# Nanobody design against an Aspergillus cupin domain protein

This site asked a binder to handle two kinds of chemistry at once: a charged surface, where arginines and a lysine lay around an aspartate, and an adjoining patch of aliphatic and aromatic side chains. The target was an Aspergillus (S)-ureidoglycine aminohydrolase cupin domain-containing protein.

Target sequence: MPFITLSSSTLHRIPHLEGAPSYVHFVDVFGTPKAAGVQDPLTGSLFYIEKTEDHQELRRYDYDEAGVILKGTLVIEDESGKTATLEKGDTFFIERGSRIRFTTPDFGIAFKGASRWKRVSKL

Starting nanobody: DVQLVESGGGVVQPGGSLRLSCVASGYDVSDYSSGWYRQAPGKEREKVAHIYTDGDIEYADSAKGRFTISRDESKNTVYLQMNSLRPEDTAAYYCRASAYNGYLSYWGQGTLVTVSS

Backbone model:
Amino acid sequence: MPFITLSSSTLHRIPHLEGAPSYVHFVDVFGTPKAAGVQDPLTGSLFYIEKTEDHQELRRYDYDEAGVILKGTLVIEDESGKTATLEKGDTFFIERGSRIRFTTPDFGIAFKGASRWKRVSKL
Amino acid sequence: DVQLVESGGGVVQPGGSLRLSCVASGYDVSDYSSGWYRQAPGKEREKVAHIYTDGDIEYADSAKGRFTISRDESKNTVYLQMNSLRPEDTAAYYCRASAYNGYLSYWGQGTLVTVSS
């Protein structure tokens, strides 16, 4: 297919990632399948998190990722303690090797593009 | 389903070597980051080594210079080569696979390593 589109109505149906913390909803919506065998994969995903009282660890990125906030608020914190608060329309880039924490004061939804294969999993 | 099966543990004298293997099924080892953890009696489980999908590697201070993590995509296997073993390396060793930046993890059942004189 030359291109694939996703309706904004999909923001109502971002599934919980099975096996992940209950406040995390995450789905790969389109992207390069591993079977394509190319060197430069790209995957688009929807990411939705809710406020949680659970302790959240910094998470290392194995790939580059860019994104845009679609709704609500996301806070990005790096290993140095630097933070950025992002609202609808704000964009971000996370370089591979970075250790990043996403949090939110209420909820946040983002579209993310990442330099990795689209997962085939239960989504 | 994702499964991890460790092997290669055993009893060895101090200064000896062992190679642990973790055979993965249900996913390709190149797609998830992988690690080896250990838990000695009465202690918390601790990271020993980790290899990320981009090839970057981390070692615990206790493992640096003695242990080597690697993966073989053709065999869908992750290895831990352990050299110059010491009694304090005695533990159950567990393989871990992590996806989605660690939001999702899978564990093996463990393999026992005993280092005794």

All structures and changes in binding were computed, and none was checked by experiment. Numbering is sequential along each chain rather than by an antibody scheme. Mutated residues belong to the binder, and the partners they touch belong to the target.

1. Asp28Thr replaced a CDR1 aspartate that formed a salt bridge with Lys34, in a target helix. Predicted affinity was essentially unchanged, and the starting design remained the current lead. Threonine only grazed Lys34, suggesting that this charge pair contributed little.

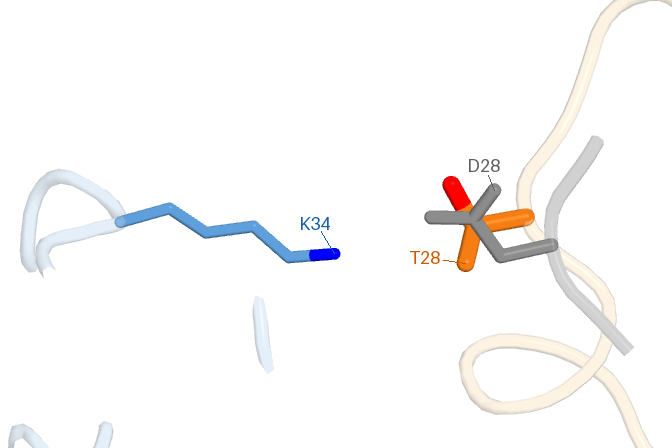
Asp28Thr beside target Lys34, with the old side chain gray, the new one orange and target residues blue. Dashes in these pictures mark polar contacts in a single prediction; the text follows the consensus of the predictions, so the two can differ.

2. Leu104Val shortened a CDR3 side chain that rested on target Gly19. The variant was a better predicted binder and became the current lead. Valine touched Leu17, Gly19 and Ala20, although binder Asp31 and Tyr32 lost contacts with target Arg119. The compact side chain probably fitted this loop more closely.

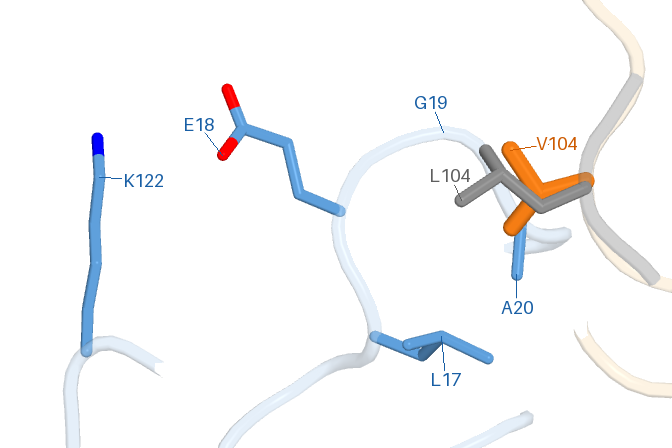
Leu104Val with target Leu17, Glu18, Gly19 and Ala20.

3. Asp28Tyr put an aromatic ring in place of the aspartate paired with target Lys34. The predicted effect was neutral, and the mutation was not kept. Tyrosine lay against Lys34 and binder Asp54 gained contact with target Arg96, but the salt bridge again seemed dispensable.

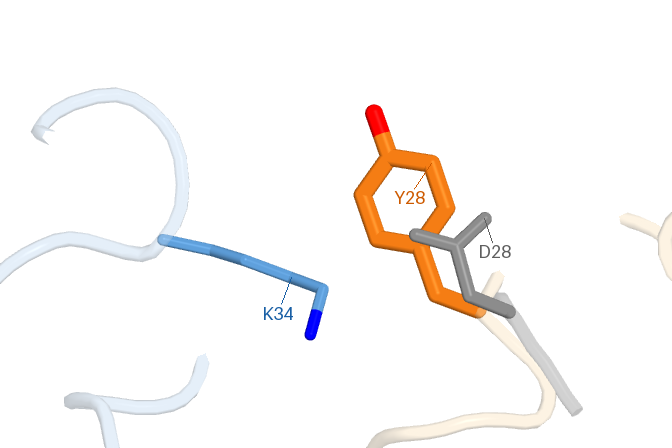
Asp28Tyr beside target Lys34.

4. Tyr52Arg, Gly102Phe and Val104Leu were combined. Tyr52 in CDR2 had touched target Arg60 and Asp62 and hydrogen-bonded to Arg99; in CDR3, Gly102 had made a backbone hydrogen bond to Arg59, and Val104 had touched the Leu17 loop. The variant came out far behind in the prediction and had no reliable bound model. An added positive charge among arginines, or crowding at the former glycine, may have contributed.

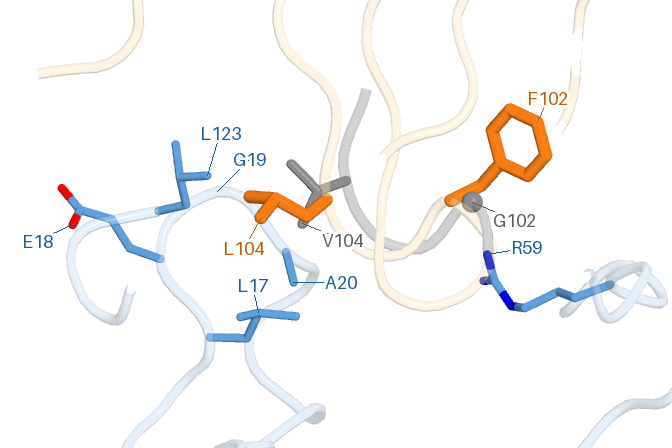
Val104Leu and Gly102Phe with target Leu17 to Ala20 and Arg59.

5. Tyr52His, Asp54Gly and Val104Lys changed the same tyrosine and valine, along with a CDR2 aspartate salt-bridged to target Arg60. Predicted affinity decreased sharply. The binder could not be placed with confidence, so loss of the salt bridge and a charge against the Leu17 loop were only possible explanations.

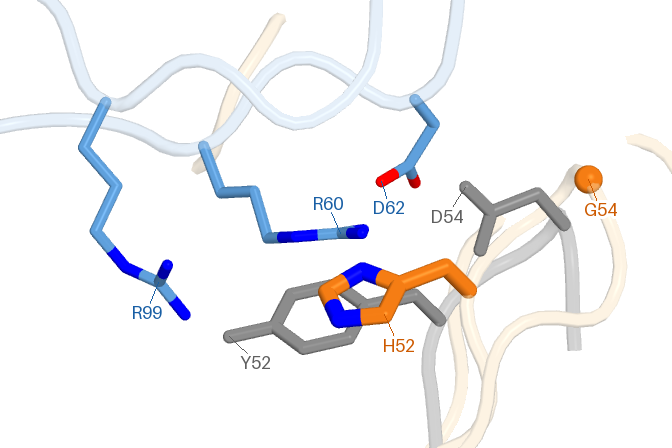
Tyr52His and Asp54Gly with target Arg60, Asp62 and Arg99.

6. Tyr52Thr, Asp56Asn and Tyr100Leu removed the ring beside target Arg60, another CDR2 salt bridge to that arginine, and a CDR3 ring touching Leu17, Phe26 and Arg119. This was a much poorer predicted binder. No dependable complex emerged, though giving up both aromatic surfaces plausibly cost packing.

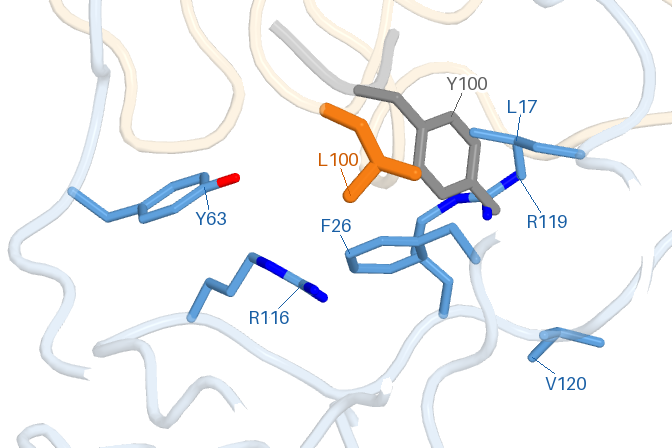
Tyr100Leu with target Leu17, Phe26, Tyr63 and Arg119.

7. Tyr27Arg, Asp56Tyr and Ala99Leu came together. Asp56 had lain against target Arg60 in a salt bridge, while Tyr27 in CDR1 and Ala99 in CDR3 had no consistent partners. The variant came out ahead in the prediction and became the current lead. Tyr56 rested on Arg60, binder Asp54 gained contact with target Asp62, and Arg27 and Leu99 made no lasting contacts. An aromatic ring can pack well against arginine, which may explain the gain, but no mutation was isolated.

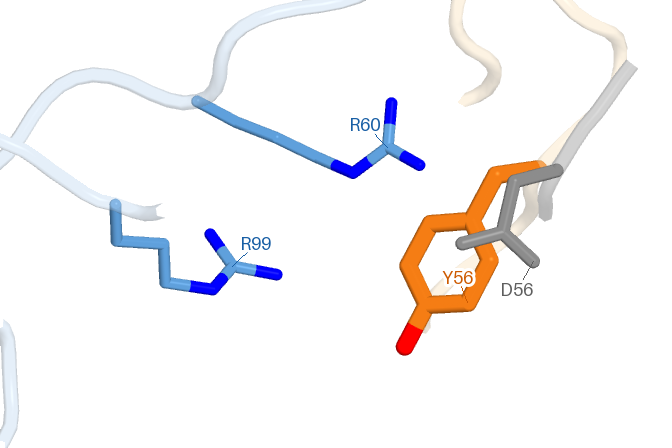
Asp56Tyr with target Arg60 and Arg99.

8. Tyr52His, on its own, changed the ring lying against target Arg60 and Asp62. The variant came out about level in the prediction and was not adopted. Histidine kept both contacts, and both it and binder Ser33 gained hydrogen bonds to Asp62. This tolerance suggested that histidine alone did not account for variant 5.

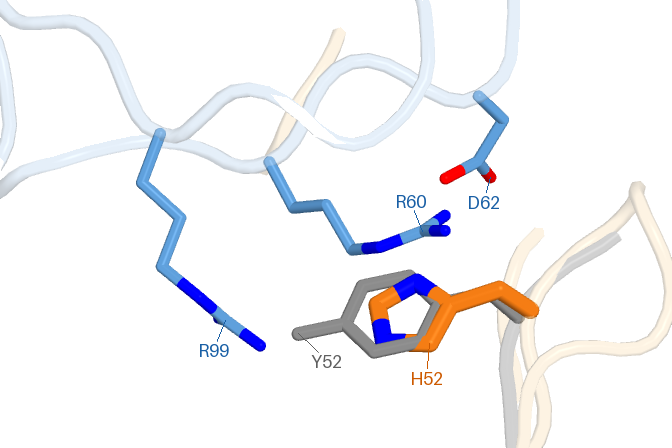
Tyr52His with target Arg60, Asp62 and Arg99.

9. Val104Phe enlarged the residue touching target Leu17, Gly19 and Ala20. The predicted effect was strongly negative. Phenylalanine touched Glu18 and Gly19 instead, and the binder shifted on the target. The ring was probably too bulky to sit where valine had.

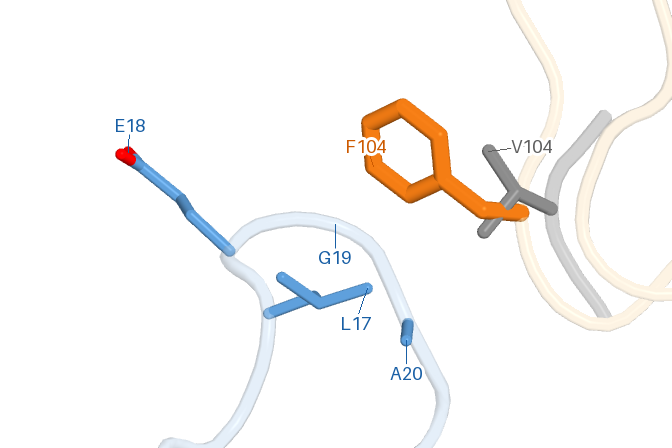
Val104Phe with target Leu17, Glu18, Gly19 and Ala20.

10. Thr53Tyr replaced a CDR2 threonine that hydrogen-bonded to target Asp62 through both backbone and side chain. The variant was expected to be a much weaker binder. Tyrosine kept the backbone bond and touched Asp62 and Arg116, but the side-chain bond disappeared, as did a bond from binder Asn101 to the backbone of target Arg60. Extra packing apparently could not replace a well-placed hydroxyl.

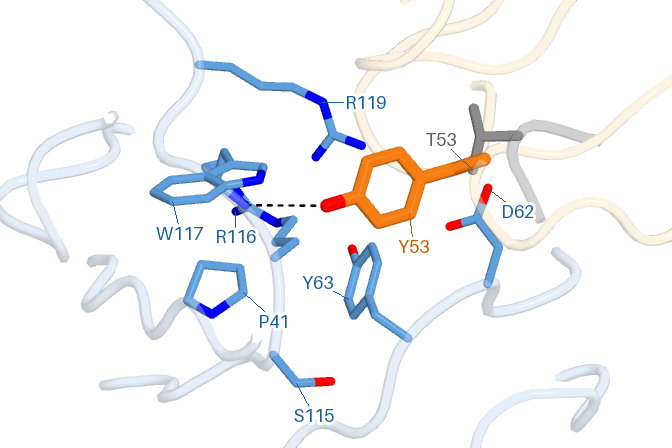
Thr53Tyr with target Asp62, Tyr63, Arg116 and Trp117.

11. Asp54Thr neutralized an aspartate that paired with target Arg60 while sitting close to the like-charged Asp62. Predicted affinity decreased greatly. Threonine still touched Asp62 but lost the salt bridge, which seemed to matter more than any relief from repulsion.

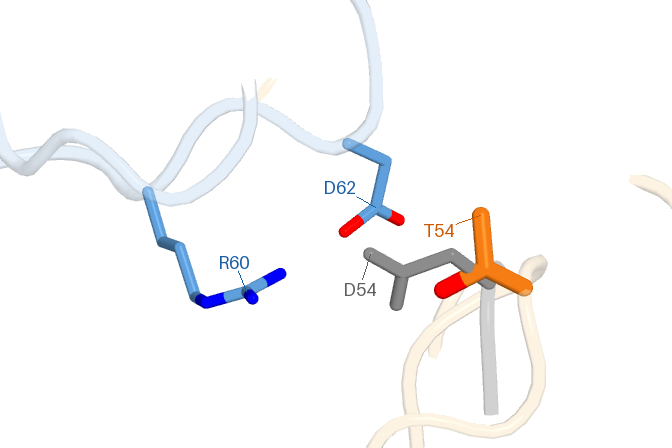
Asp54Thr with target Arg60 and Asp62.

12. Tyr52Phe, Asp54Glu and Asn101Val altered two neighbors of target Arg60 and Asp62, plus a CDR3 asparagine that touched Tyr61 and hydrogen-bonded to Arg59, Tyr63 and the Arg60 backbone. The result was a far poorer predicted binder, with no trustworthy bound structure. Valine cannot supply the amide's hydrogen bonds, and the longer acid may have fitted badly, but the effects could not be separated.

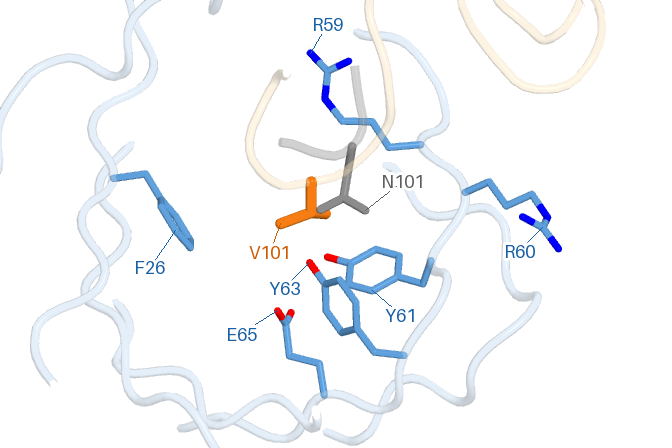
Asn101Val with target Arg59, Arg60, Tyr61 and Tyr63.

13. Asp31Asn, Tyr56Leu and Tyr103His changed a CDR1 salt bridge to target Lys34, the ring on Arg60, and a CDR3 ring against Val24, Phe47 and Arg59. Together they came out far behind in the prediction. Asn31 only brushed Lys34, Trp117 and Arg119, while Leu56 stayed on Arg60. His103 touched and hydrogen-bonded to Arg59 but no longer reached Val24 or Phe47. Lost hydrophobic packing and lost charge pairing were both plausible causes.

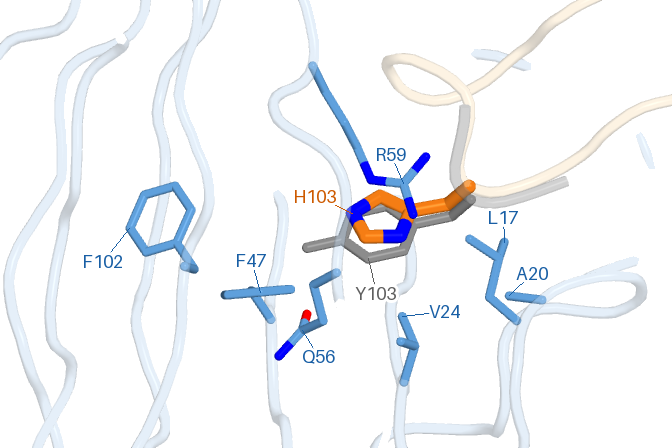
Tyr103His with target Val24, Phe47 and Arg59.

14. Tyr56Trp enlarged the ring resting on target Arg60. Predicted affinity hardly moved, so the current lead kept tyrosine. Tryptophan touched the same arginine, and its extra surface apparently added little.

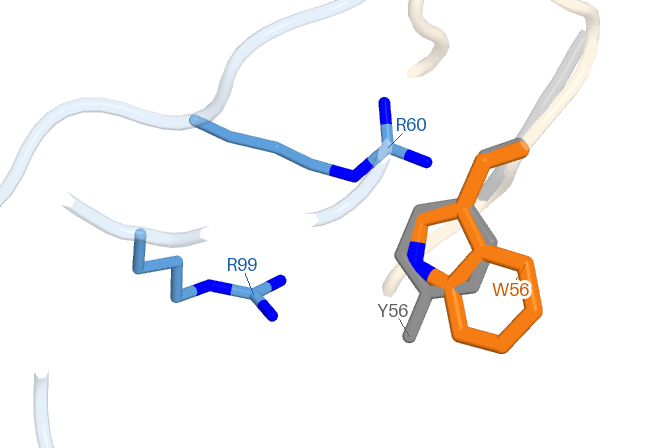
Tyr56Trp with target Arg60 and Arg99.

15. Asp28Thr, Tyr56Asp and Leu99Pro changed, respectively, a residue now only grazing target Lys34, the ring on Arg60, and a residue without a regular partner. The predicted effect was large and negative. Asp56 regained its salt bridge, Thr28 and Pro99 had no consistent contacts, and binder Ser30 lost its hydrogen bond to target Lys34. Since Asp28Thr had been neutral earlier, loss of the ring or a proline-induced distortion of CDR3 seemed likelier causes.

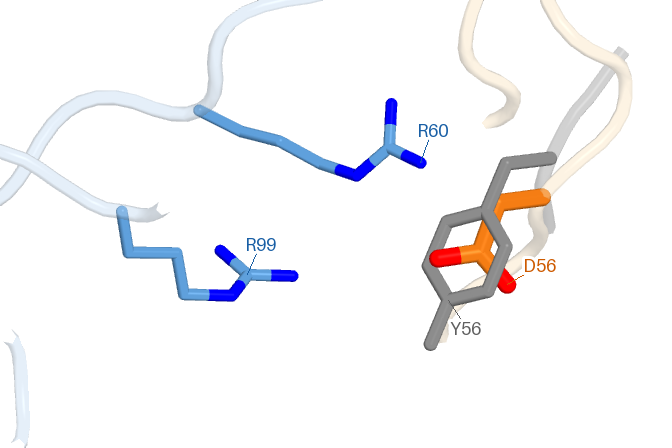
Tyr56Asp with target Arg60 and Arg99.

16. Ser30Asn, Tyr52Arg and Val104Ile replaced the CDR1 serine bonded to target Lys34, the ring against Arg60 and Asp62, and the valine on the Leu17 loop. This variant was expected to be a far weaker binder, and its placement was uncertain. As in variant 4, Arg52 may have been repelled by the target's arginines, though it was never tested alone.

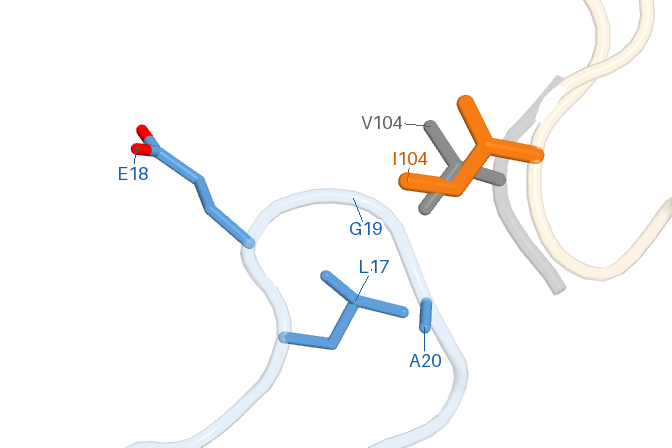
Val104Ile with target Leu17, Glu18, Gly19 and Ala20.

17. Thr53Val, Gly102Phe and Tyr103Lys changed the threonine bonded to target Asp62, the glycine bonded to Arg59, and the ring against Val24, Phe47 and Arg59. Predicted affinity decreased steeply, and no convincing complex was modelled. The missing hydroxyl, the added bulk and a lysine beside Arg59 could each have contributed.

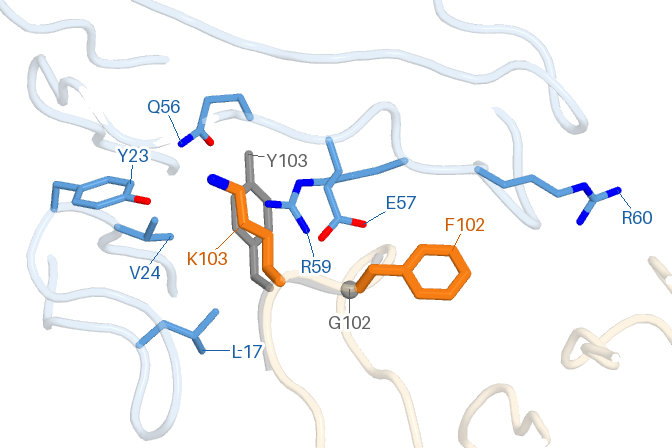
Tyr103Lys and Gly102Phe, laid onto the earlier design's pose, with target Val24, Arg59 and Arg60.

The best design overall was variant 7, which carried Tyr27Arg, Asp56Tyr and Ala99Leu on top of Leu104Val. It was a far better predicted binder than the starting nanobody, and its interface was modelled with moderate confidence.

Final sequence: DVQLVESGGGVVQPGGSLRLSCVASGRDVSDYSSGWYRQAPGKEREKVAHIYTDGYIEYADSAKGRFTISRDESKNTVYLQMNSLRPEDTAAYYCRASLYNGYVSYWGQGTLVTVSS

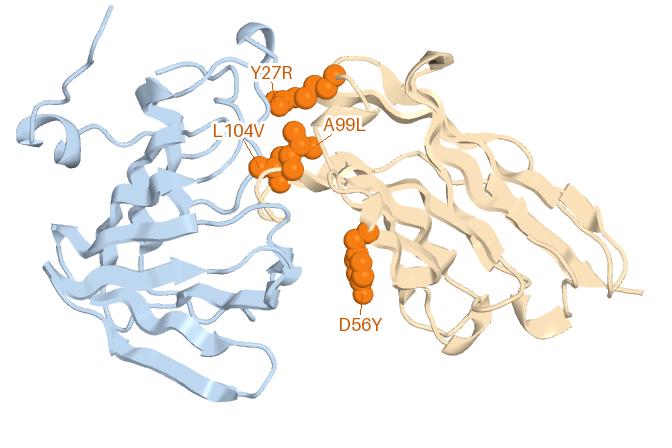
The final complex, with the target pale blue, the binder pale orange and side chains that differ from the start as orange spheres.

On the charged surface, the predictions favored an acid at binder position 54 to pair with target Arg60, and a small hydroxyl side chain at 53 to bond with target Asp62. Single mutations supported both. Rings suited the neighboring binder positions: tyrosine or histidine at 52, and tyrosine or tryptophan at 56. Binder Ser30 and Asp31 engaged target Lys34, while position 28 was tolerant. Binder Glu58 paired with target Arg99 but was never varied.

In CDR3, the predictions favored a compact valine at 104 over leucine or phenylalanine. Binder Tyr100 and Tyr103 covered the hydrophobic patch, and Asn101 and Gly102 hydrogen-bonded along the target's Arg59 strand, although these four were changed only in combinations. The clearest things to avoid were bulky rings at binder positions 53 and 104 and loss of the charge at 54. With less certainty, the predictions also disfavored arginine at 52, proline at 99, phenylalanine at 102 and lysine at 103 or 104.